# Reshaping a minibinder for a peroxiredoxin

The target is a peroxiredoxin from Bacillales: MKAPDFSLRDMFNSNKTRSLSDYKGKAVLLTFWVSWCPDCQRDLANKEQLYRAMQTDNLEVLMINVPGREHKNEAAEKYYQENKFSFPSLFDNGTEMYDAYRCMSVPSTFLLNKEHEIVERFNDKASFQQMVSRIGQVLSE

The starting minibinder has 64 residues: MTERERIIARFLSNFSLPSQKRMLRHLEAAEAGFSNFDILDDSTKEFILAMIKYLREQIAKAAQ

Folding the sequences together gives this model.
């Protein structure tokens, strides 16, 4: 199934938008998150390890904050800056892409192949090992 | 070879030796004291430690 395209504002550079099509030819690990959720907080820590370890032209790690599910303005930016996360995050338009990807909860992670088809979905119960295993398989194809 | 080791080997086969060296530096730094490492669950910590061990062995072999 082709992943829904988006064009969303970058959290760190308000003058920049990023679209899924900007990453054509790269696998994408895409995660929807909110700042107050303990499972999201743990997931971001896991993703930081992956991102730091996986600087490559073949994989992008990308987050989408869901402002329609946040409790306070600027909470997401503050949380991200306080924890010094190095991977990019975008802002959804309220819940627009969250709904288009049919997310049922946060965190929700989607693994996209190089053709940007959704090849795997991970919820809050997926292990780090399961994610690394699927990423390795997709990168080897 | 364990399932974990097989997963690590396949994942790392996608990365060049310079990338693996960079990866090892980052993982060792995380294990040594990053606050974000402290909130990881035990199974994730165990996987990362196994990955560090595997990387050290691969890099040592390449240096011979």
């Amino acid at each position: 199934m082709k992943a829904p395209d988006f064009s969303l504002r970058d959290m760190f550079n308000s003058n920049k938008t990023r679209s899924l099509s900007d990453y054509k030819g790269k696998a994408v690990l895409l995660t929807f998150w909110v700042s107050w959720c303990p499972d999201c907080q743990r997931d971001l820590a896991n993703k930081e390890q992956l991102y730091r370890a996986m600087q490559t032209d073949n994989l992008e790690v990308l987050m989408i904050n869901v402002p329609g599910r946040e409790h306070k303005n600027e909470a997401a930016e503050k949380y991200y800056q306080e924890n010094k996360f190095s991977f990019p995050s975008l802002f959804d338009n309220g819940t627009e892409m969250y709904d288009a990807y049919r997310c049922m909860s946060v965190p929700s992670t989607f693994l996209l192949n190089k053709e940007h088809e959704i090849v795997e979905r991970f919820n809050d119960k997926a292990s780090f090992q399961q994610m690394v295993s699927r990423i390795g398989q997709v990168l080897s194809e | 070879m364990t399932e974990r080791e097989r997963i690590i080997a396949r994942f790392l086969s996608n990365f060049s030796l310079p990338s693996q060296k960079r990866m090892l530096r980052h993982l060792e730094a995380a294990e040594a004291g990053f606050s974000n490492f402290d909130i990881l669950d035990d199974s994730t910590k165990e996987f990362i430690l196994a990955m560090i061990k595997y990387l050290r062995e691969q890099i040592a072999k390449a240096a011979q």

The site lies mainly on two helical stretches of the target. One includes N46, Q49, A53 and M54, and the other runs from F128 to S140. The binder meets them with three helices and their connecting loops.

All structures and outcomes here are computed, and no binding has been measured. Each variant applies one or two swaps to the parent, meaning the best design so far.

## Helix 1 and the surface around target V132

Binder I7 rests against target Q129, V132 and S133. Introduced into the parent, I7V produces no net change in predicted binding. Valine reaches the same residues, so isoleucine's extra carbon seems dispensable. The parent keeps I7.

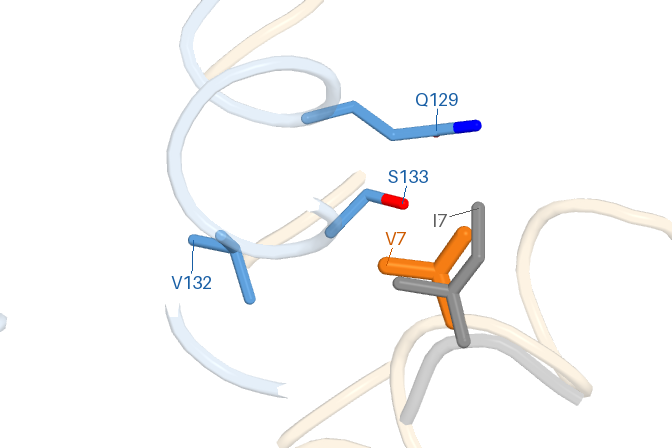
I7V beside target Q129, V132 and S133, with the old side chain gray, the new one orange and target residues blue. Dashes in these pictures mark polar contacts in a single prediction; a bond that most other predictions lack is treated as absent in the text.

F11Y adds a hydroxyl to a binder ring that sits among target M54, V132, I135 and G136. Think of it as a downgrade to predicted binding. Tyrosine keeps the other contacts but loses G136, perhaps because a polar tip fits awkwardly on this greasy patch.

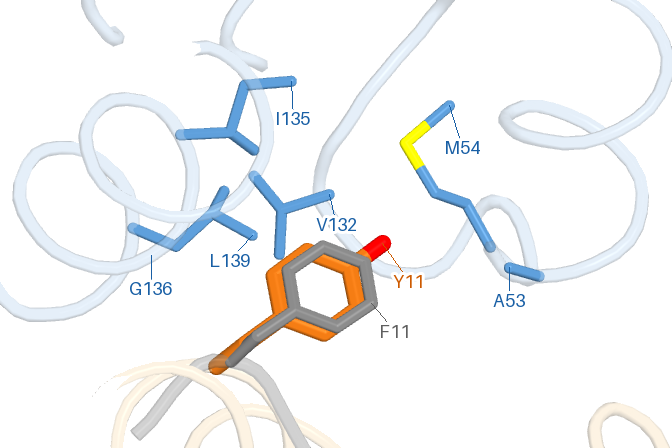
F11Y among target M54, V132, I135 and G136.

## Helix 2, the loops and their neighbors

L27F/D41P changes a leucine that grazes target Q49 and A53, and a loop aspartate with no lasting contact. With these swaps, the modelled association improves, and the variant becomes the parent. F27 settles on target A53, while P41 brushes R42 and N46. Binder N36 gains hydrogen bonds to target E48 and the N83 backbone, and binder T44 gains one to target N46. Fuller packing or a reshaped loop could be responsible.

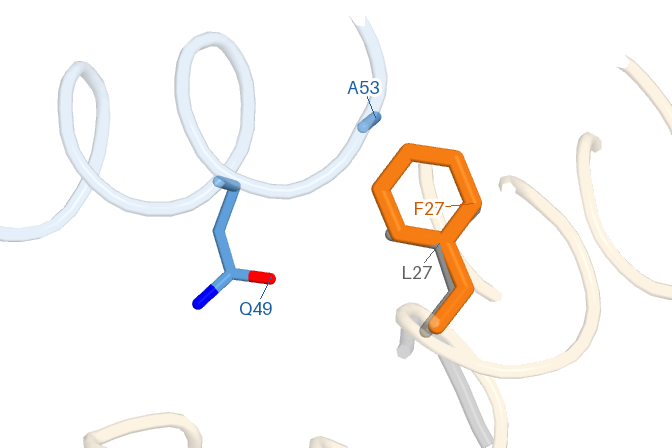
L27F beside target Q49 and A53.

In N14H/H26Y, the outgoing asparagine hydrogen-bonds to target S140 and the G136 backbone, and the outgoing histidine leans on target R52. Introducing the pair sharply lowers predicted affinity. H14 keeps the S140 bonds but loses G136, Y26 adds a bond to target Q49, and binder N36 loses its bonds. Either larger ring might disturb the fit.

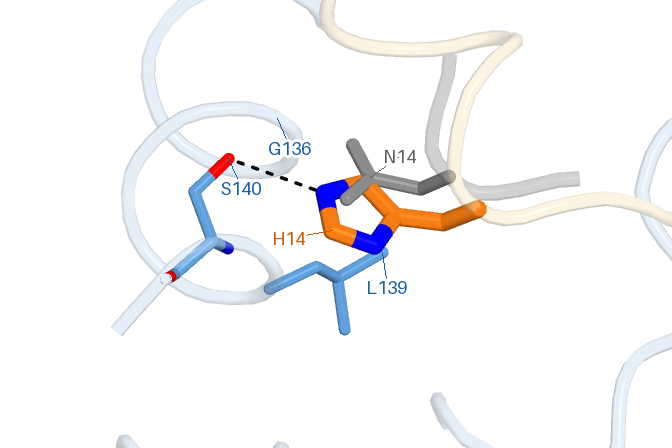
N14H near target G136, L139 and S140.

L40W/I48Y enlarges two binder residues that touch target Q49, with L40 also reaching A45. Expected affinity decreases relative to the parent. W40 lies against target N46 and Q49, Y48 only skims Q49, and binder N36 again loses its bonds. There may be too little room for both aromatics.

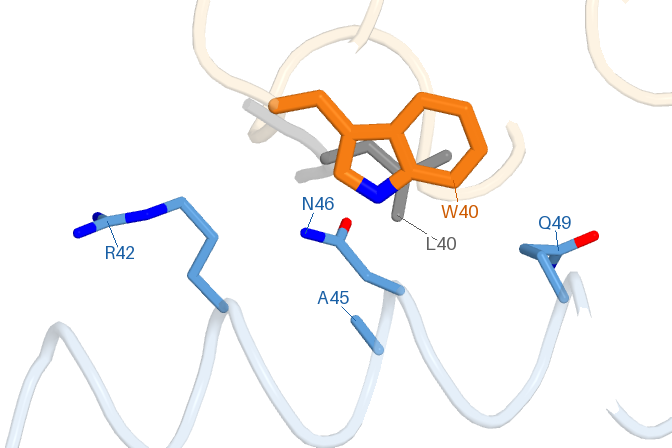
L40W with target R42, A45, N46 and Q49.

S35D/L40F replaces the same leucine, along with a serine that just reaches target E48. Computed against the parent, the outcome is negative for binding. F40 keeps target Q49 but loses A45, and D35 finds no stable partner. The ring may fit less well than leucine, or target E48 may repel the new acid.

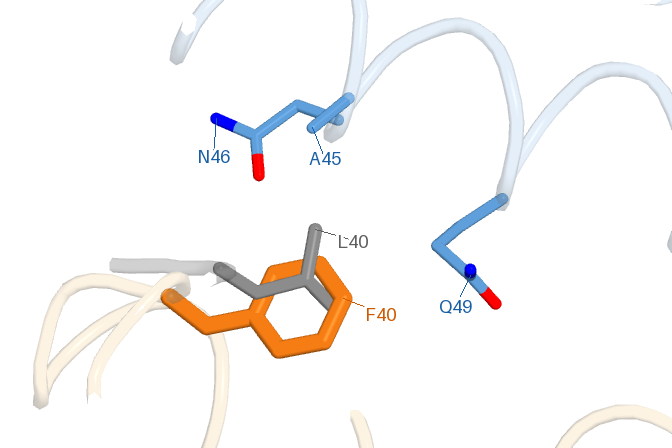
L40F beside target A45, N46 and Q49.

## The aromatic residues facing target M54 and V132

R10E/F11Y alters an arginine at the fringe of target G136, Q137 and S140, and the phenylalanine on target M54, V132 and I135. In the parent, the pair produces a large loss in predicted binding. Both positions keep their contacts, which leaves the size of the loss unexplained, although binder N36's bonds disappear. F11Y is already unfavorable alone in the starting design, and the charge reversal may add to its cost.

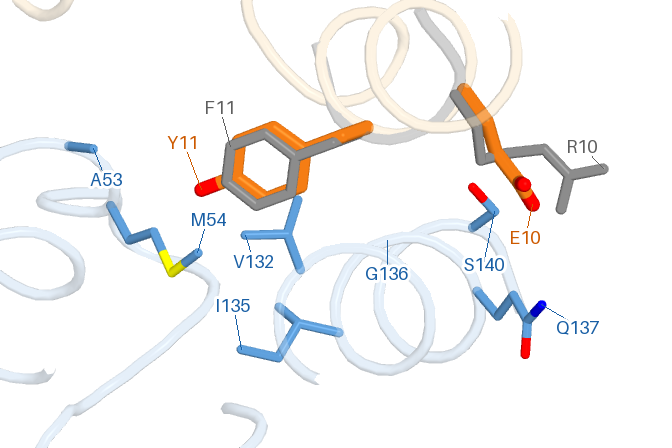
R10E/F11Y with target M54, V132, I135, G136, Q137 and S140.

Binder F15 touches target M54, D57 and L139, while binder F47 covers target F128, Q129 and V132. Think of F15Y/F47I as a major downgrade to modelled binding. Y15 retains only M54, and I47 no longer reaches V132. Thinner hydrophobic packing is a plausible cause, though neither swap can be singled out.

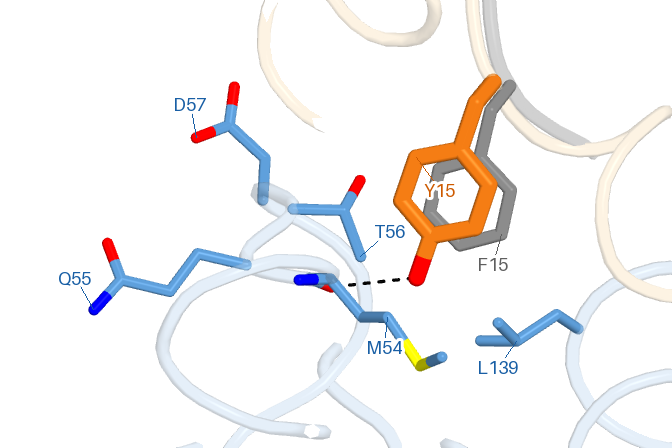
F15Y near target M54, T56, D57 and L139.

## Along the target helix from R42 to A53

H26Q/P41W replaces the histidine on target R52 and the proline that brushes target R42 and N46. With this pair, the predicted association deteriorates. Q26 contacts target R52 and A53, and W41 leans on R42, but binder T44 loses its hydrogen bond to target N46. A bulky residue in the loop may shift the start of helix 3, though H26Q could also contribute.

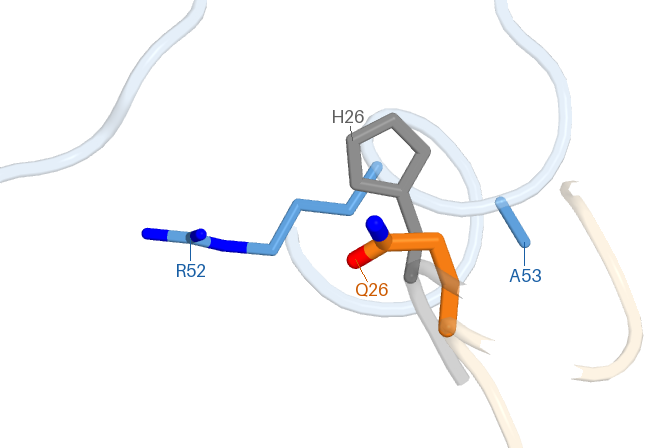
H26Q beside target R52 and A53.

P41G removes that lightly touching proline ring and changes nothing else. Introducing it raises predicted affinity, and this variant becomes the parent. G41 itself only grazes target R42, but binder F11 gains target L50, binder I39 gains target Q41, and binder H26 bonds to the backbone of target Q49. Glycine's flexibility may let the binder seat better. Binder N36 loses its bonds here too, so their loss alone is a poor explanation for the earlier setbacks.

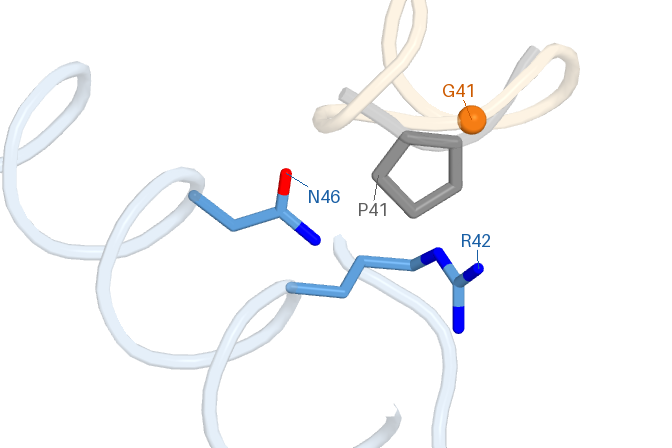
P41G near target R42 and N46.

H26S/S35Y shrinks the histidine, which now bonds to target Q49 and rests on R52 and A53, and enlarges a serine with no regular partner. Computed affinity roughly matches the parent, which stays. S26 gives up the Q49 bonds, while Y35 lies on target E48 and R52 and bonds to Q49 through its backbone. Binder N36's bonds return, so gains and losses may offset each other.

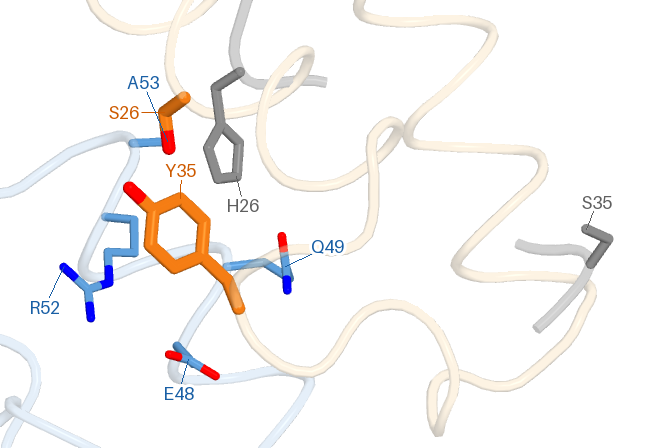
H26S/S35Y with target E48, Q49, R52 and A53.

## The hydrophobic center and polar rim

F11L substitutes leucine for the ring that now contacts target L50, M54, V132 and G136. Against the parent, the computed outcome is strongly negative for binding. Leucine holds only M54 and V132. Hydrophobicity alone appears insufficient, and the patch probably needs phenylalanine's reach and flat shape.

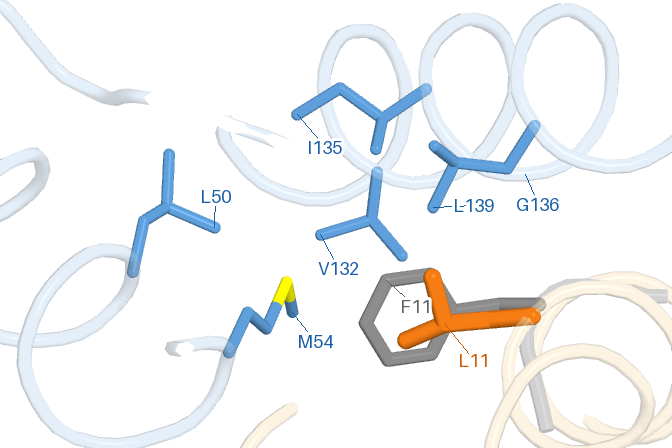
F11L among target L50, M54, V132 and G136.

S35Y comes next on its own, at the serine that lacks a steady contact. It produces essentially no change in predicted binding, and the parent stays. Y35 meets target R52 and makes a backbone bond to Q49, but binder F11 and I39 lose target L50 and Q41, respectively. The similar outcomes with and without H26S suggest that binder H26 is dispensable when Y35 is present.

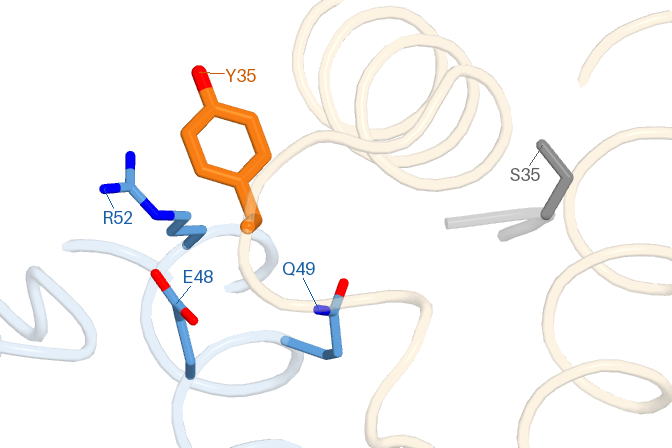
S35Y near target E48, Q49 and R52, with the old binder laid onto the new pose.

R4E/F11E puts acids in place of an arginine that hydrogen-bonds to target Q129 and the phenylalanine on the hydrophobic patch. Think of it as a severe downgrade to predicted binding. The binder cannot be placed reliably, so there are no new contacts to read. Burying a charge at position 11 is likely to be costly, though R4E may share the blame.

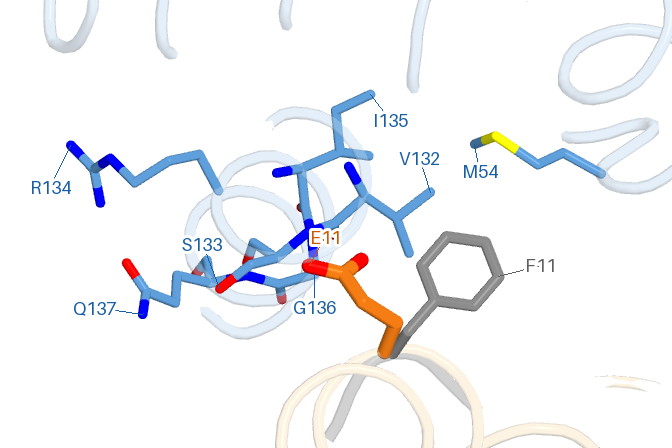
F11E near target M54, V132, I135 and G136, with the variant laid onto the parent's pose.

## Helix 2 opposite target Q49 and A53

A30G removes a methyl group that lightly touches target Q49. With this swap, the modelled association weakens. G30 makes no lasting contact, and binder I39 loses its hold on target Q41 and R42. Glycine tends to destabilize helices, which may explain why it fares differently here than in the loop.

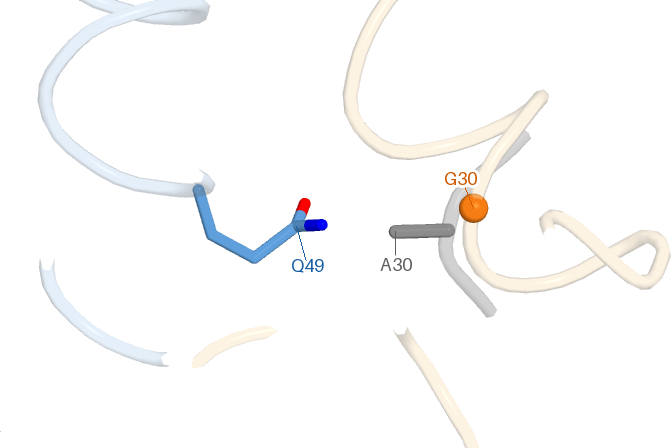
A30G beside target Q49.

R4S/H26R changes the arginine bonded to target Q129 and the histidine that bonds to target Q49 and rests on R52 and A53. Introducing both lowers expected affinity. S4 still bonds to Q129 but no longer packs against it. R26 loses the Q49 bonds and brings a positive charge close to target R52, so repulsion is one likely contributor.

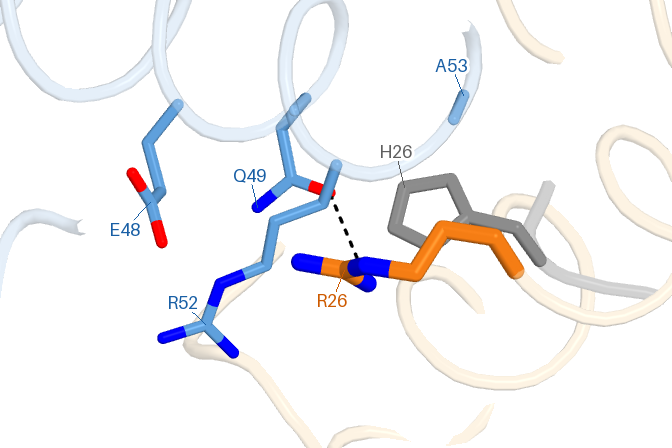
H26R with target E48, Q49, R52 and A53.

M23F puts a rigid ring where a flexible methionine touches target A53. Predicted affinity falls far below the parent's. F23 reaches both A53 and M54, yet binder I39 loses its packing and backbone bond to target R42. The added bulk may tilt the binder and pull the loop away.

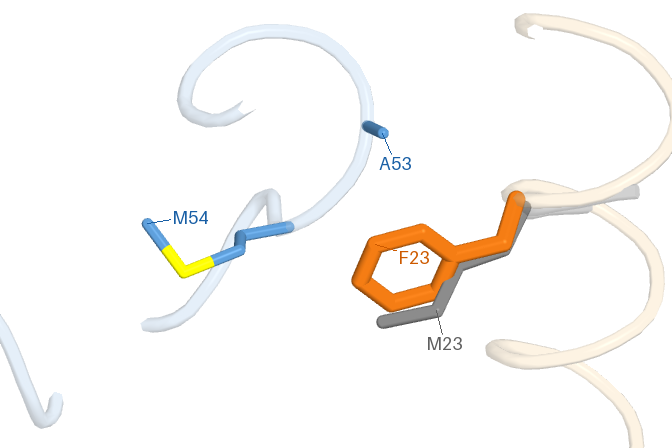
M23F beside target A53 and M54.

## What this target wants from a binder

The best design carries L27F/D41G relative to the start, with the glycine arriving by way of proline. Its predicted binding is far better than the starting design's, and its interface is modelled with confidence.

Final sequence: MTERERIIARFLSNFSLPSQKRMLRHFEAAEAGFSNFDILGDSTKEFILAMIKYLREQIAKAAQ

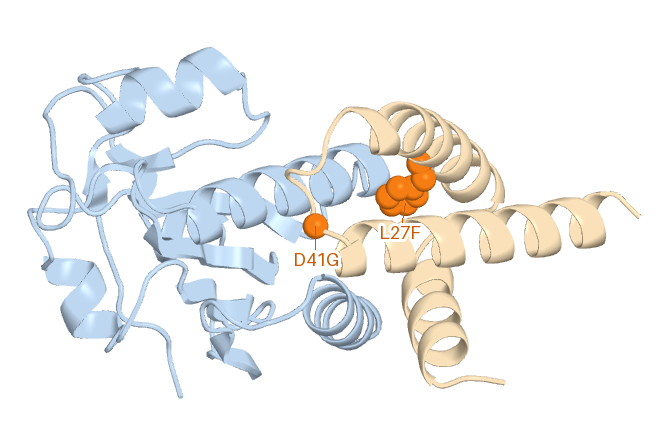
The final complex, with the target pale blue, the binder pale orange and the changes from the start (L27F/D41G) as orange spheres.

The predictions favor phenylalanine at binder position 11, against target L50, M54, V132 and G136. Hydrophobic binder residues surround it: isoleucine or valine at 7, F15 and F47, plus M23 and F27 over target A53. At the edges, binder R4, N14, R22, H26 and T44 supply hydrogen bonds, though none is tested alone.

In the loop before helix 3, the favored arrangement has glycine at 41, with I39 and L40 lying along the target helix. Within helix 2, alanine at 30 is preferred to glycine.

The predictions argue against leucine, tyrosine or a charge at binder position 11, and against phenylalanine at 23. Paired swaps also cast doubt on aromatics at 40 and on a positive charge facing target R52. A new local contact is not enough: the predictions favor side chains that let the central ring and the loop sit on the target together.